# A nanobody at the acidic face of TacpA

An aspartate on a helix of TacpA, a protein from Gammaproteobacteria, lay within a cluster of arginines from the nanobody designed against it. The nanobody was mutated one position at a time, and each candidate was built from the running best and compared with it. Nothing was measured experimentally: all structures and binding effects were computed predictions.

Target sequence: MEGIYQFVQSTFSDVCNIDSEEITPTTNLFSDLGIESMDFMDVCYLIDEKYGIRIPIGEWMGRVNEGDESAADLFVLEGFVKAVSKLVEGEVA

Starting nanobody: DVQLVESGGGLVNPGGSLRLSCAASGRTSEIPSMGWFRQAPGKEREFVVAIGRDGSTLDAVSLEGRFTISRDNAKNTVYLQINSLRPEDTAVYYCASSRLPPLILLLRERRYRYWGQGTLVTVSS

The predicted pose of the binder on its target:
């Protein structure tokens, strides 16, 4: 968890050119960081490569767009990291 | 932080060649990738070429291989050899560096954290 959090945080920092100190557990990845779709895709690509996983971006976007309360924090950094961690451990996120 | 300083720009005739240099200083161990962009008058800045620490390169297909990047890791310097210069190559050329190693991500200027001030290349018409 801690290692995954730090990697994800630094990856957003490097892809989006944002100081890592500005990226916190409660940061909303889209509304607070103002990232573009391509930024997010590149971050997910790097995470997928690092951990040998495949983040189901389309599924996660669909759940959030449909108002699925169980997915409400998927694009808050801490929630995103938790979902990634489940994928790394072989669980369904 | 990293500072980048370009040099080697100037006035050249069509068909000529020019070699640009970009010297990096500061925390250069944290920048695995460097690249060149250019901005012609009235146009958006565009990708030219990038190089990784291992010497692998990626260049813009539209430039037809006329732009060759090389790197001297001991001097923390990258070079841009520009051959068969055309009037449309007239632009300010910018060196940039990124903390990201995969070159395919580096086509976009948004991926580069540090930028030089630019050096002007003018190809007479």
């Amino acid at each position: 968890m801690e290692g995954i959090y730090q990697f994800v945080q630094s990856t957003f920092s490097d892809v989006c050119n944002i100081d890592s100190e500005e990226i916190t557990p409660t940061t909303n990845l889209f509304s607070d960081l103002g990232i573009e779709s391509m930024d997010f895709m590149d971050v997910c690509y790097l995470i997928d490569e690092k951990y040998g996983i495949r983040i189901p971006i389309g599924e996660w976007m669909g759940r959030v767009n449909e108002g699925d309360e169980s997915a409400a924090d998927l694009f808050v950094l801490e929630g995103f990291v938790k979902a990634v961690s489940k994928l790394v451990e072989g669980e369904v996120a | 932080d990293v500072q980048l300083v370009e040099s080697g720009g100037g006035l050249v005739n069509p068909g000529g060649s020019l070699r640009l240099s970009c010297a990096a200083s500061g925390r250069t161990s944290e920048i695995p990738s460097m690249g060149w962009f250019r901005q012609a008058p009235g146009k958006e800045r565009e990708f030219v070429v990038a190089i990784g620490r291992d010497g692998s390169t990626l260049d813009a297909v539209s430039l037809e291989g006329r732009f060759t990047i090389s790197r001297d890791n001991a001097k923390n310097t990258v070079y841009l050899q520009i051959n068969s210069l055309r009037p449309e190559d007239t632009a300010v050329y910018y060196c940039a560096s990124s903390r990201l190693p995969p070159l395919i991500l580096l086509l976009r200027e948004r991926r580069y954290r540090y930028w030089g001030q630019g050096t002007l290349v003018t190809v007479s018409s």

Residues are numbered sequentially along each chain, not by an antibody scheme. The aspartate was Asp39, and with Asp14, Glu36 and Asp42 it made the target site strongly acidic. Val15, Tyr45 and Leu46 offered nonpolar surface on the target's helices, while Asn17 lay in a loop. The nanobody met the site through its third complementarity-determining region, CDR3.

## Arginine 113 to histidine

In the starting CDR3, Arg113 formed salt bridges with the target's Asp14 and Asp19, hydrogen-bonded to Ser13, including its backbone, and rested against Asn17. With histidine in its place, predicted binding was stronger, and the candidate became the running best.

His113 lay against Asp14 and hydrogen-bonded to its backbone. Elsewhere, the binder's Leu105 gained contact with target Tyr45, while its Arg110 lost a backbone hydrogen bond to Asn17. A compact ring may have suited this spot better than a long, flexible chain, even at the price of the salt bridges.

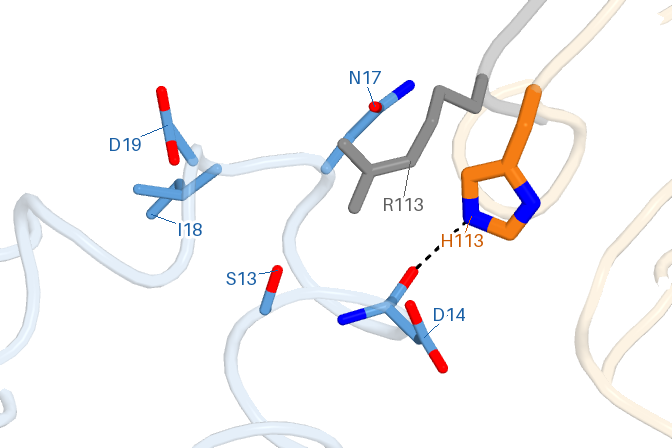
Arginine 113 to histidine, with the old side chain in gray, the new one in orange, and target Ser13, Asp14, Asn17, Ile18 and Asp19 in blue. Only one of the repeated predictions is pictured each time, with dashes for its possible hydrogen bonds; the text goes by what most predictions agree on, which may be fewer bonds.

## Leucine 105 to methionine

Leu105 of CDR3 sat against the target's helical Asp42, Tyr45 and Leu46. Methionine strengthened predicted binding and was carried forward alongside His113.

Met105 touched the same residues, and the backbone hydrogen bond from binder Arg110 to target Asn17 returned. The unbranched, pliable side chain may have followed the helix surface more comfortably than leucine did.

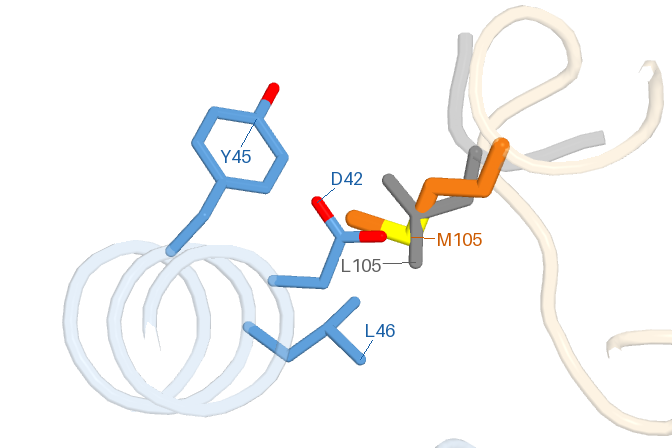
Leucine 105 to methionine, beside target Asp42, Tyr45 and Leu46.

## Arginine 99 to asparagine

Near the start of CDR3, Arg99 lay against the target's Asp14 and formed a salt bridge with it. Predicted binding was weaker for the asparagine candidate, so the running best stood.

Asn99 still touched Asp14 and made a hydrogen bond to it. A neutral amide can donate to a carboxylate, but it probably could not make up for the lost attraction between opposite charges.

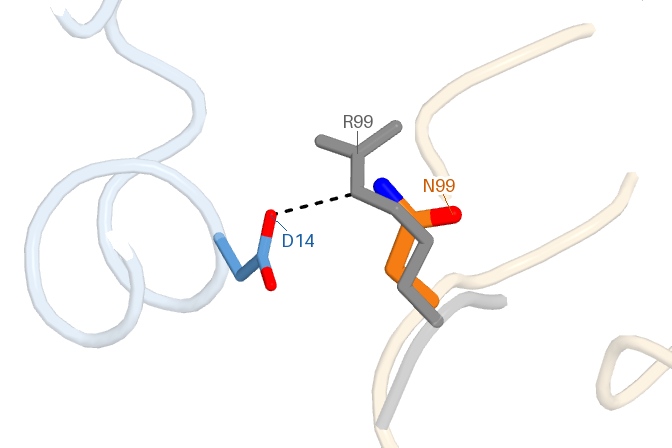
Arginine 99 to asparagine, with target Asp14.

## Arginine 110 to serine

Arg110 of CDR3 linked two parts of the target, pairing with Asp39 while touching Cys16 and hydrogen-bonding through its own backbone to Asn17. Serine made predicted binding far weaker and was not kept.

The candidate could not be placed reliably on the target, leaving its contacts unknown. Serine lacks both the reach and the charge of arginine, so loss of the Asp39 pairing was a plausible cause.

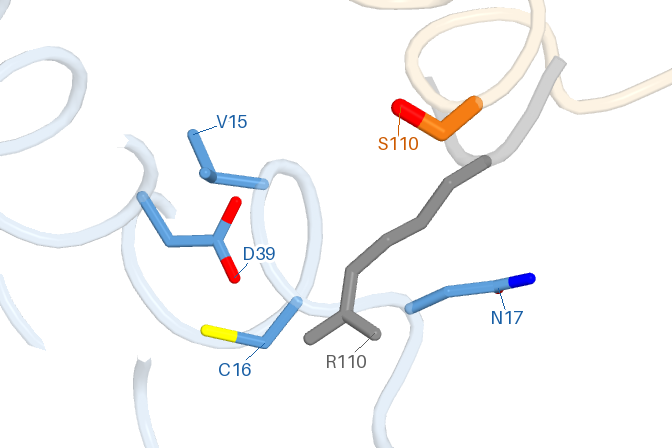
Arginine 110 to serine, near target Val15, Cys16, Asn17 and Asp39.

## Arginine 111 to tyrosine

The next CDR3 residue, Arg111, formed salt bridges with the target's Asp39 and Asp42, leaned on Val15 and hydrogen-bonded to that valine's backbone. The tyrosine candidate had far weaker predicted binding and was set aside.

No dependable binding geometry emerged. A broad, neutral ring was probably a poor substitute for a cation held between carboxylates.

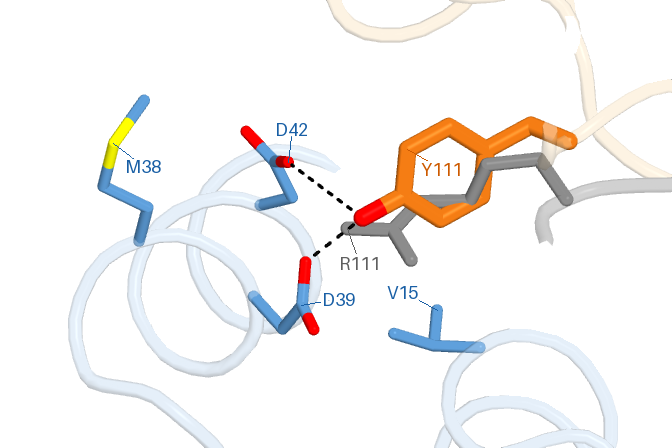
Arginine 111 to tyrosine, among target Val15, Met38, Asp39 and Asp42.

## Arginine 108 to tryptophan

Arg108, also in CDR3, paired with Glu36 in a target loop and Asp39 in the adjoining helix. When tryptophan replaced it, predicted binding became far weaker, and arginine stayed.

The modelled complex was too uncertain for contacts to be read. An uncharged indole cannot form salt bridges, which likely mattered, and its bulk may have added to the penalty.

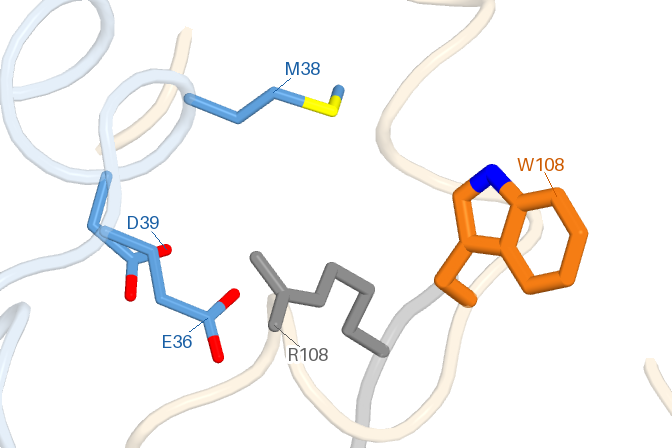
Arginine 108 to tryptophan, with target Glu36, Met38 and Asp39.

## Proline 32 to alanine

Pro32 lay in the nanobody's CDR1 and had no lasting contact with the target. Alanine gave stronger predicted binding, and it joined His113 and Met105 in the running best.

Ala32 made no lasting contact either, so the interface did not explain the gain. Removing proline's constraint on the backbone might have helped the loops settle, but this remained conjecture.

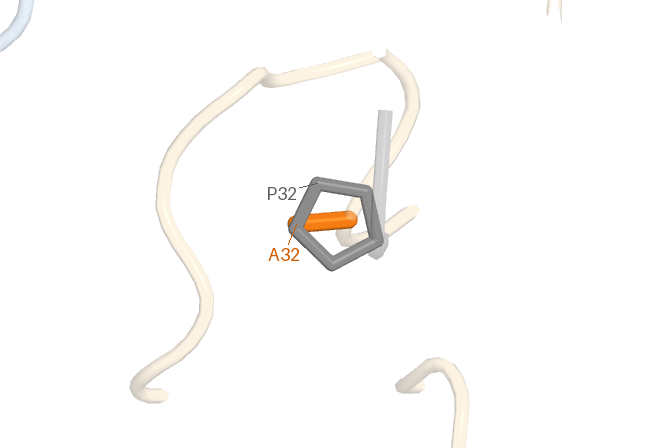
Proline 32 to alanine, with no target residue near enough to be drawn.

## Isoleucine 104 to proline

Ile104 neighbored Met105 in CDR3 but did not consistently touch the target. With proline there, predicted binding was essentially unchanged, and the running best kept isoleucine.

Pro104 likewise found no regular partner. The binder's Arg108 gained contact with target Met38, while its Pro102 parted from Leu46, its Met105 parted from Tyr45, and its Arg110 lost the backbone bond to Asn17. These shifts may have offset one another, or each may have mattered little.

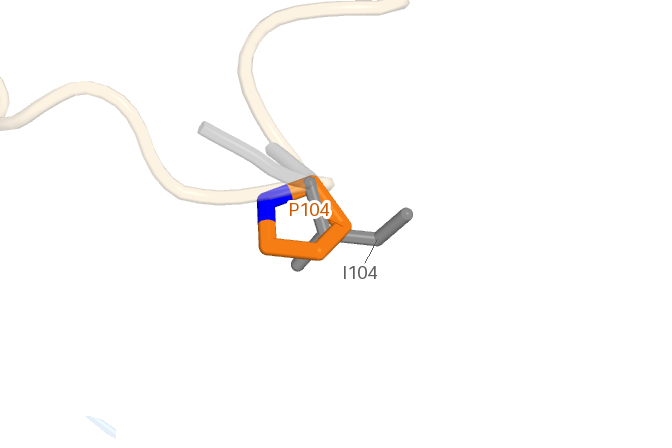
Isoleucine 104 to proline, with no target residue within drawing range.

## Arginine 108 to lysine

This mutation kept a positive charge where the binder's Arg108 paired with target Glu36 and Asp39. Predicted binding was weaker, and the candidate was dropped.

Lys108 held no persistent contact with the target, so charge alone appeared insufficient. Arginine's flat guanidinium group reaches farther and donates hydrogen bonds over a wider span, which probably let it engage both carboxylates.

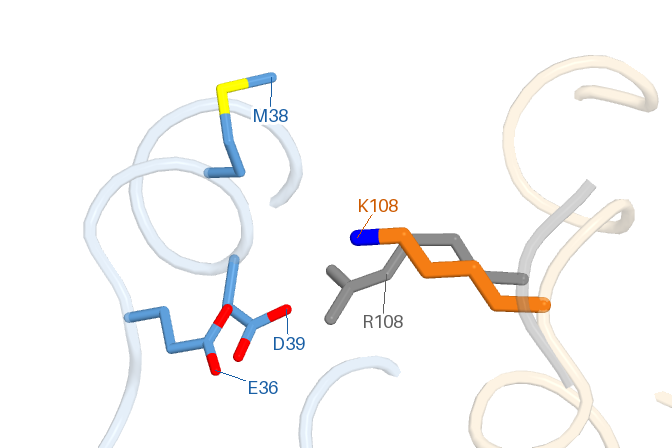
Arginine 108 to lysine, near target Glu36, Met38 and Asp39.

## Arginine 110 to threonine

In the running best, Arg110 retained its salt bridge to target Asp39 and its backbone hydrogen bond to Asn17. Threonine left predicted binding far weaker and was not adopted.

Thr110 had no stable hold on the target, and the binder's Tyr112 also lost its backbone bond to Asn17. Together with the serine result, this suggested that a long, charged side chain helped hold this stretch of CDR3 in place.

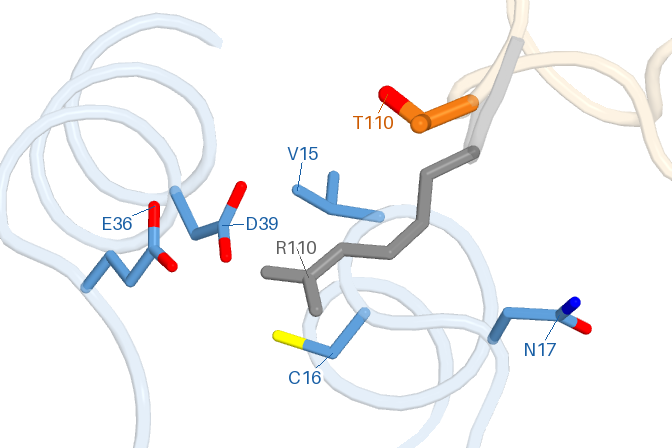
Arginine 110 to threonine, with target Val15, Cys16, Asn17, Glu36 and Asp39.

## Arginine 99 to asparagine, with Ala32 present

Asparagine again replaced the binder's Arg99, which still touched and paired with target Asp14, now in a design carrying Ala32. This time predicted binding was far weaker, and the running best was retained.

Asn99 only grazed Asp14, and binder Arg110 lost its backbone bond to Asn17. The missing charge was again the likely cause. The earlier hydrogen bond to Asp14 was absent too, which may have deepened the loss.

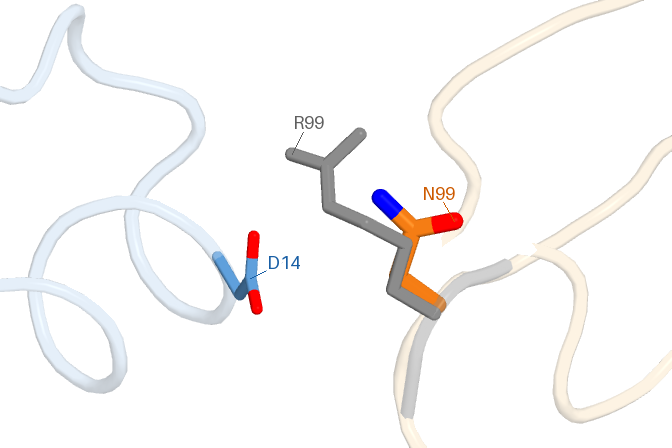
Arginine 99 to asparagine, shown beside target Asp14.

## Arginine 111 to lysine

Lysine preserved the charge of the binder's Arg111, which bridged target Asp39 and Asp42 and also engaged Val15. The result was far weaker predicted binding, so the mutation went no further.

Lys111 kept both salt bridges but neither rested on Val15 nor bonded to its backbone. This pointed to the Val15 interactions as an important part of arginine's contribution, since a guanidinium can serve carboxylates and a backbone carbonyl at once.

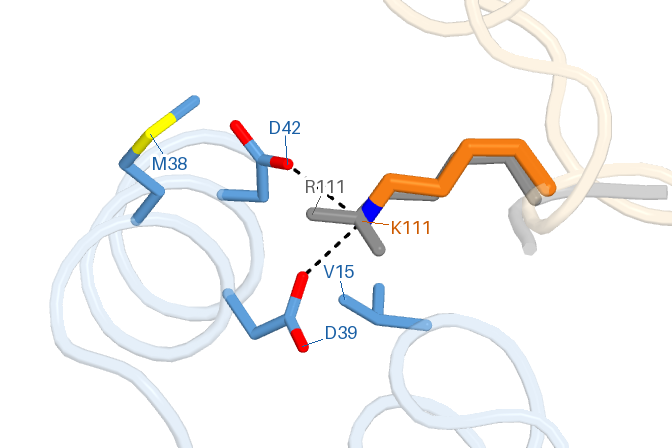
Arginine 111 to lysine, with target Val15, Met38, Asp39 and Asp42.

## Arginine 99 to serine

A small hydroxyl side chain replaced the binder's Arg99, the salt-bridge partner of target Asp14. Predicted binding proved far weaker, and arginine remained.

The calculation gave no trustworthy placement for this candidate. Like both asparagine candidates, it was consistent with a need for length and positive charge opposite Asp14.

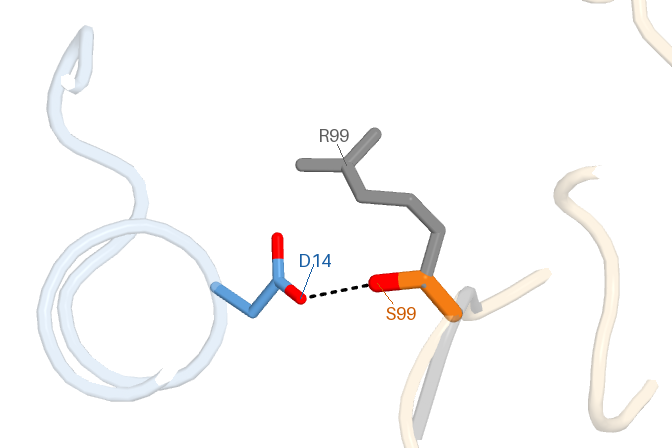
Arginine 99 to serine, next to target Asp14.

## Tyrosine 112 to threonine

Tyr112 of CDR3 met the target through a hydrogen bond from its own backbone to Asn17. Mutation to threonine made predicted binding far weaker, and the candidate was discarded.

No reliable arrangement of the complex was found, and the old contact did not explain the loss, since threonine has the same backbone groups. The aromatic ring may have supported the shape of CDR3, or threonine's branching may have disturbed it.

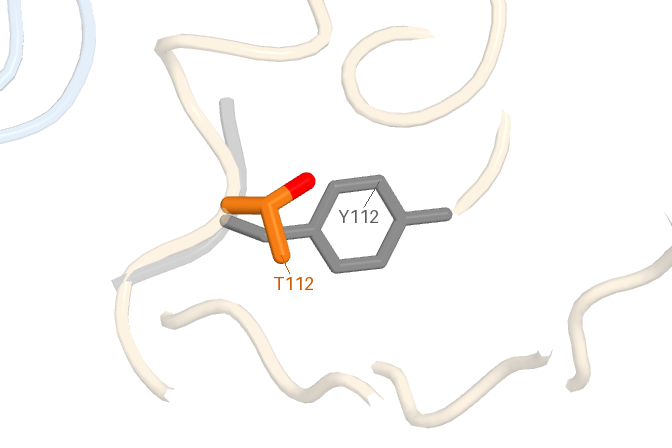
Tyrosine 112 to threonine, with the variant laid onto the earlier design's pose and no target residue close enough to be drawn.

## Arginine 108 to methionine

Methionine offered a long but neutral chain in place of the binder's Arg108, the partner of target Glu36 and Asp39. This candidate's predicted binding was far weaker, leaving the running best as it was.

Met108 settled against target Met38. The binder's Arg110 picked up a salt bridge to Glu36, and its Tyr112 lost the backbone bond to Asn17. Neither new contact appeared to repay the loss of the original ion pairs.

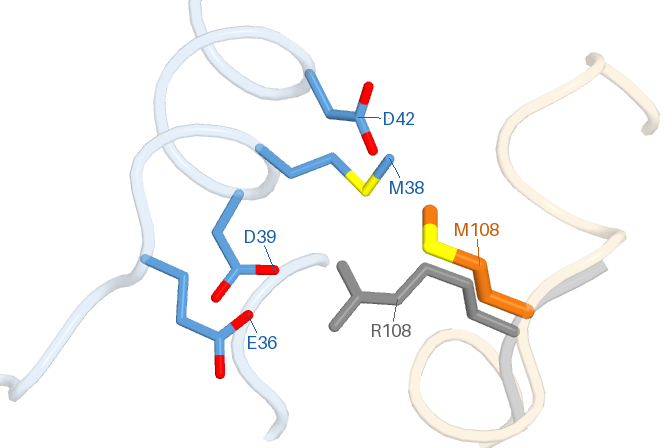
Arginine 108 to methionine, among target Glu36, Met38, Asp39 and Asp42.

## Methionine 105 to phenylalanine

The binder's Met105 covered Asp42, Tyr45 and Leu46 on the target helix. Phenylalanine produced far weaker predicted binding and was not carried forward.

Phe105 touched Asp42 and Leu46 but not Tyr45. The binder's Pro102 lost contact with Leu46, and its Arg110 and Tyr112 both lost their backbone bonds to Asn17. Such widespread losses suggested that the rigid ring had displaced the loop.

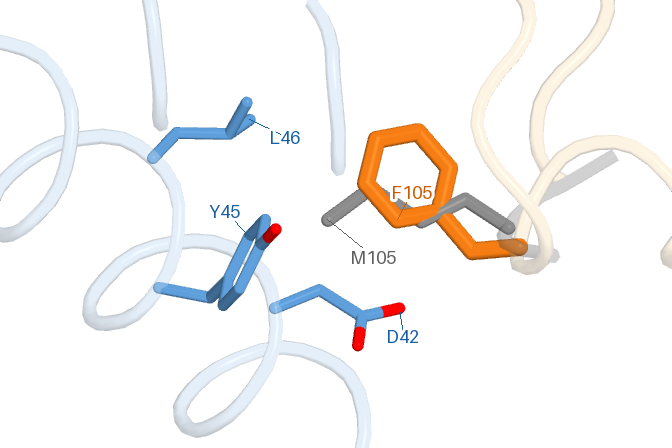
Methionine 105 to phenylalanine, beside target Asp42, Tyr45 and Leu46.

## Arginine 108 to leucine

Leucine put a branched hydrocarbon where the binder's Arg108 bridged target Glu36 and Asp39. Predicted binding was far weaker, and arginine was kept.

Leu108 made no sustained target contact, although binder Arg110 again paired with Glu36. Every neutral replacement tried here cost more than lysine had, suggesting that both charge and guanidinium geometry contributed.

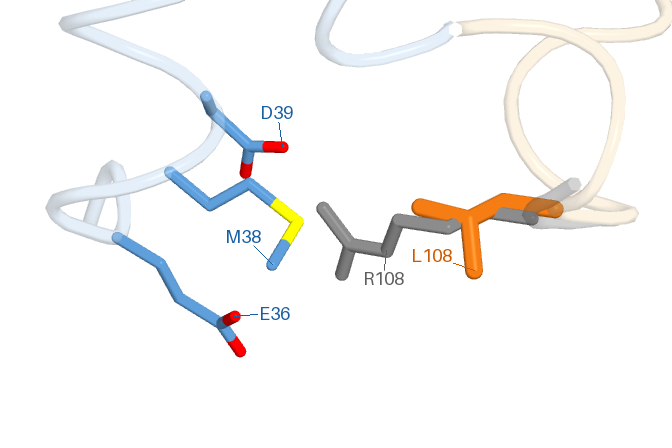
Arginine 108 to leucine, with target Glu36, Met38 and Asp39.

## The resulting nanobody

The overall best combined proline 32 to alanine, leucine 105 to methionine and arginine 113 to histidine. Its predicted binding was far stronger than that of the starting design, and its interface was modelled with moderate confidence.

Final sequence: DVQLVESGGGLVNPGGSLRLSCAASGRTSEIASMGWFRQAPGKEREFVVAIGRDGSTLDAVSLEGRFTISRDNAKNTVYLQINSLRPEDTAVYYCASSRLPPLIMLLRERRYHYWGQGTLVTVSS

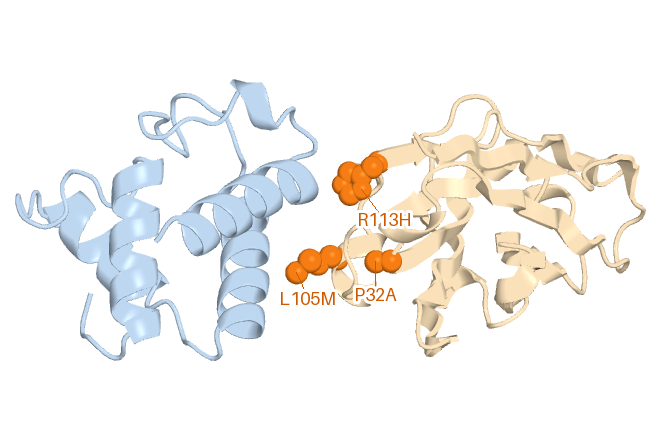
The whole final complex, with the target in pale blue, the nanobody in pale orange and the side chains that differ from the start as orange spheres.

## What the predictions favored

Against TacpA, the predictions favored a CDR3 with precisely placed arginines: Arg99 opposite target Asp14, Arg108 across Glu36 and Asp39, Arg110 at Asp39, and Arg111 joining Asp39 and Asp42 to Val15. Position 113 was the exception, where histidine against Asp14 was preferred to arginine.

At binder position 105, flexible methionine suited the helical patch around target Tyr45 and Leu46. The binder's Leu100 and Pro102 added nonpolar contact but were never varied. Tyrosine at 112 and alanine at 32 were also favored, possibly through their effects on loop shape.

The predictions argued against neutral replacements at binder positions 99, 108, 110 and 111, against lysine as a stand-in at 108 or 111, against threonine at 112, and against a rigid phenyl ring at 105.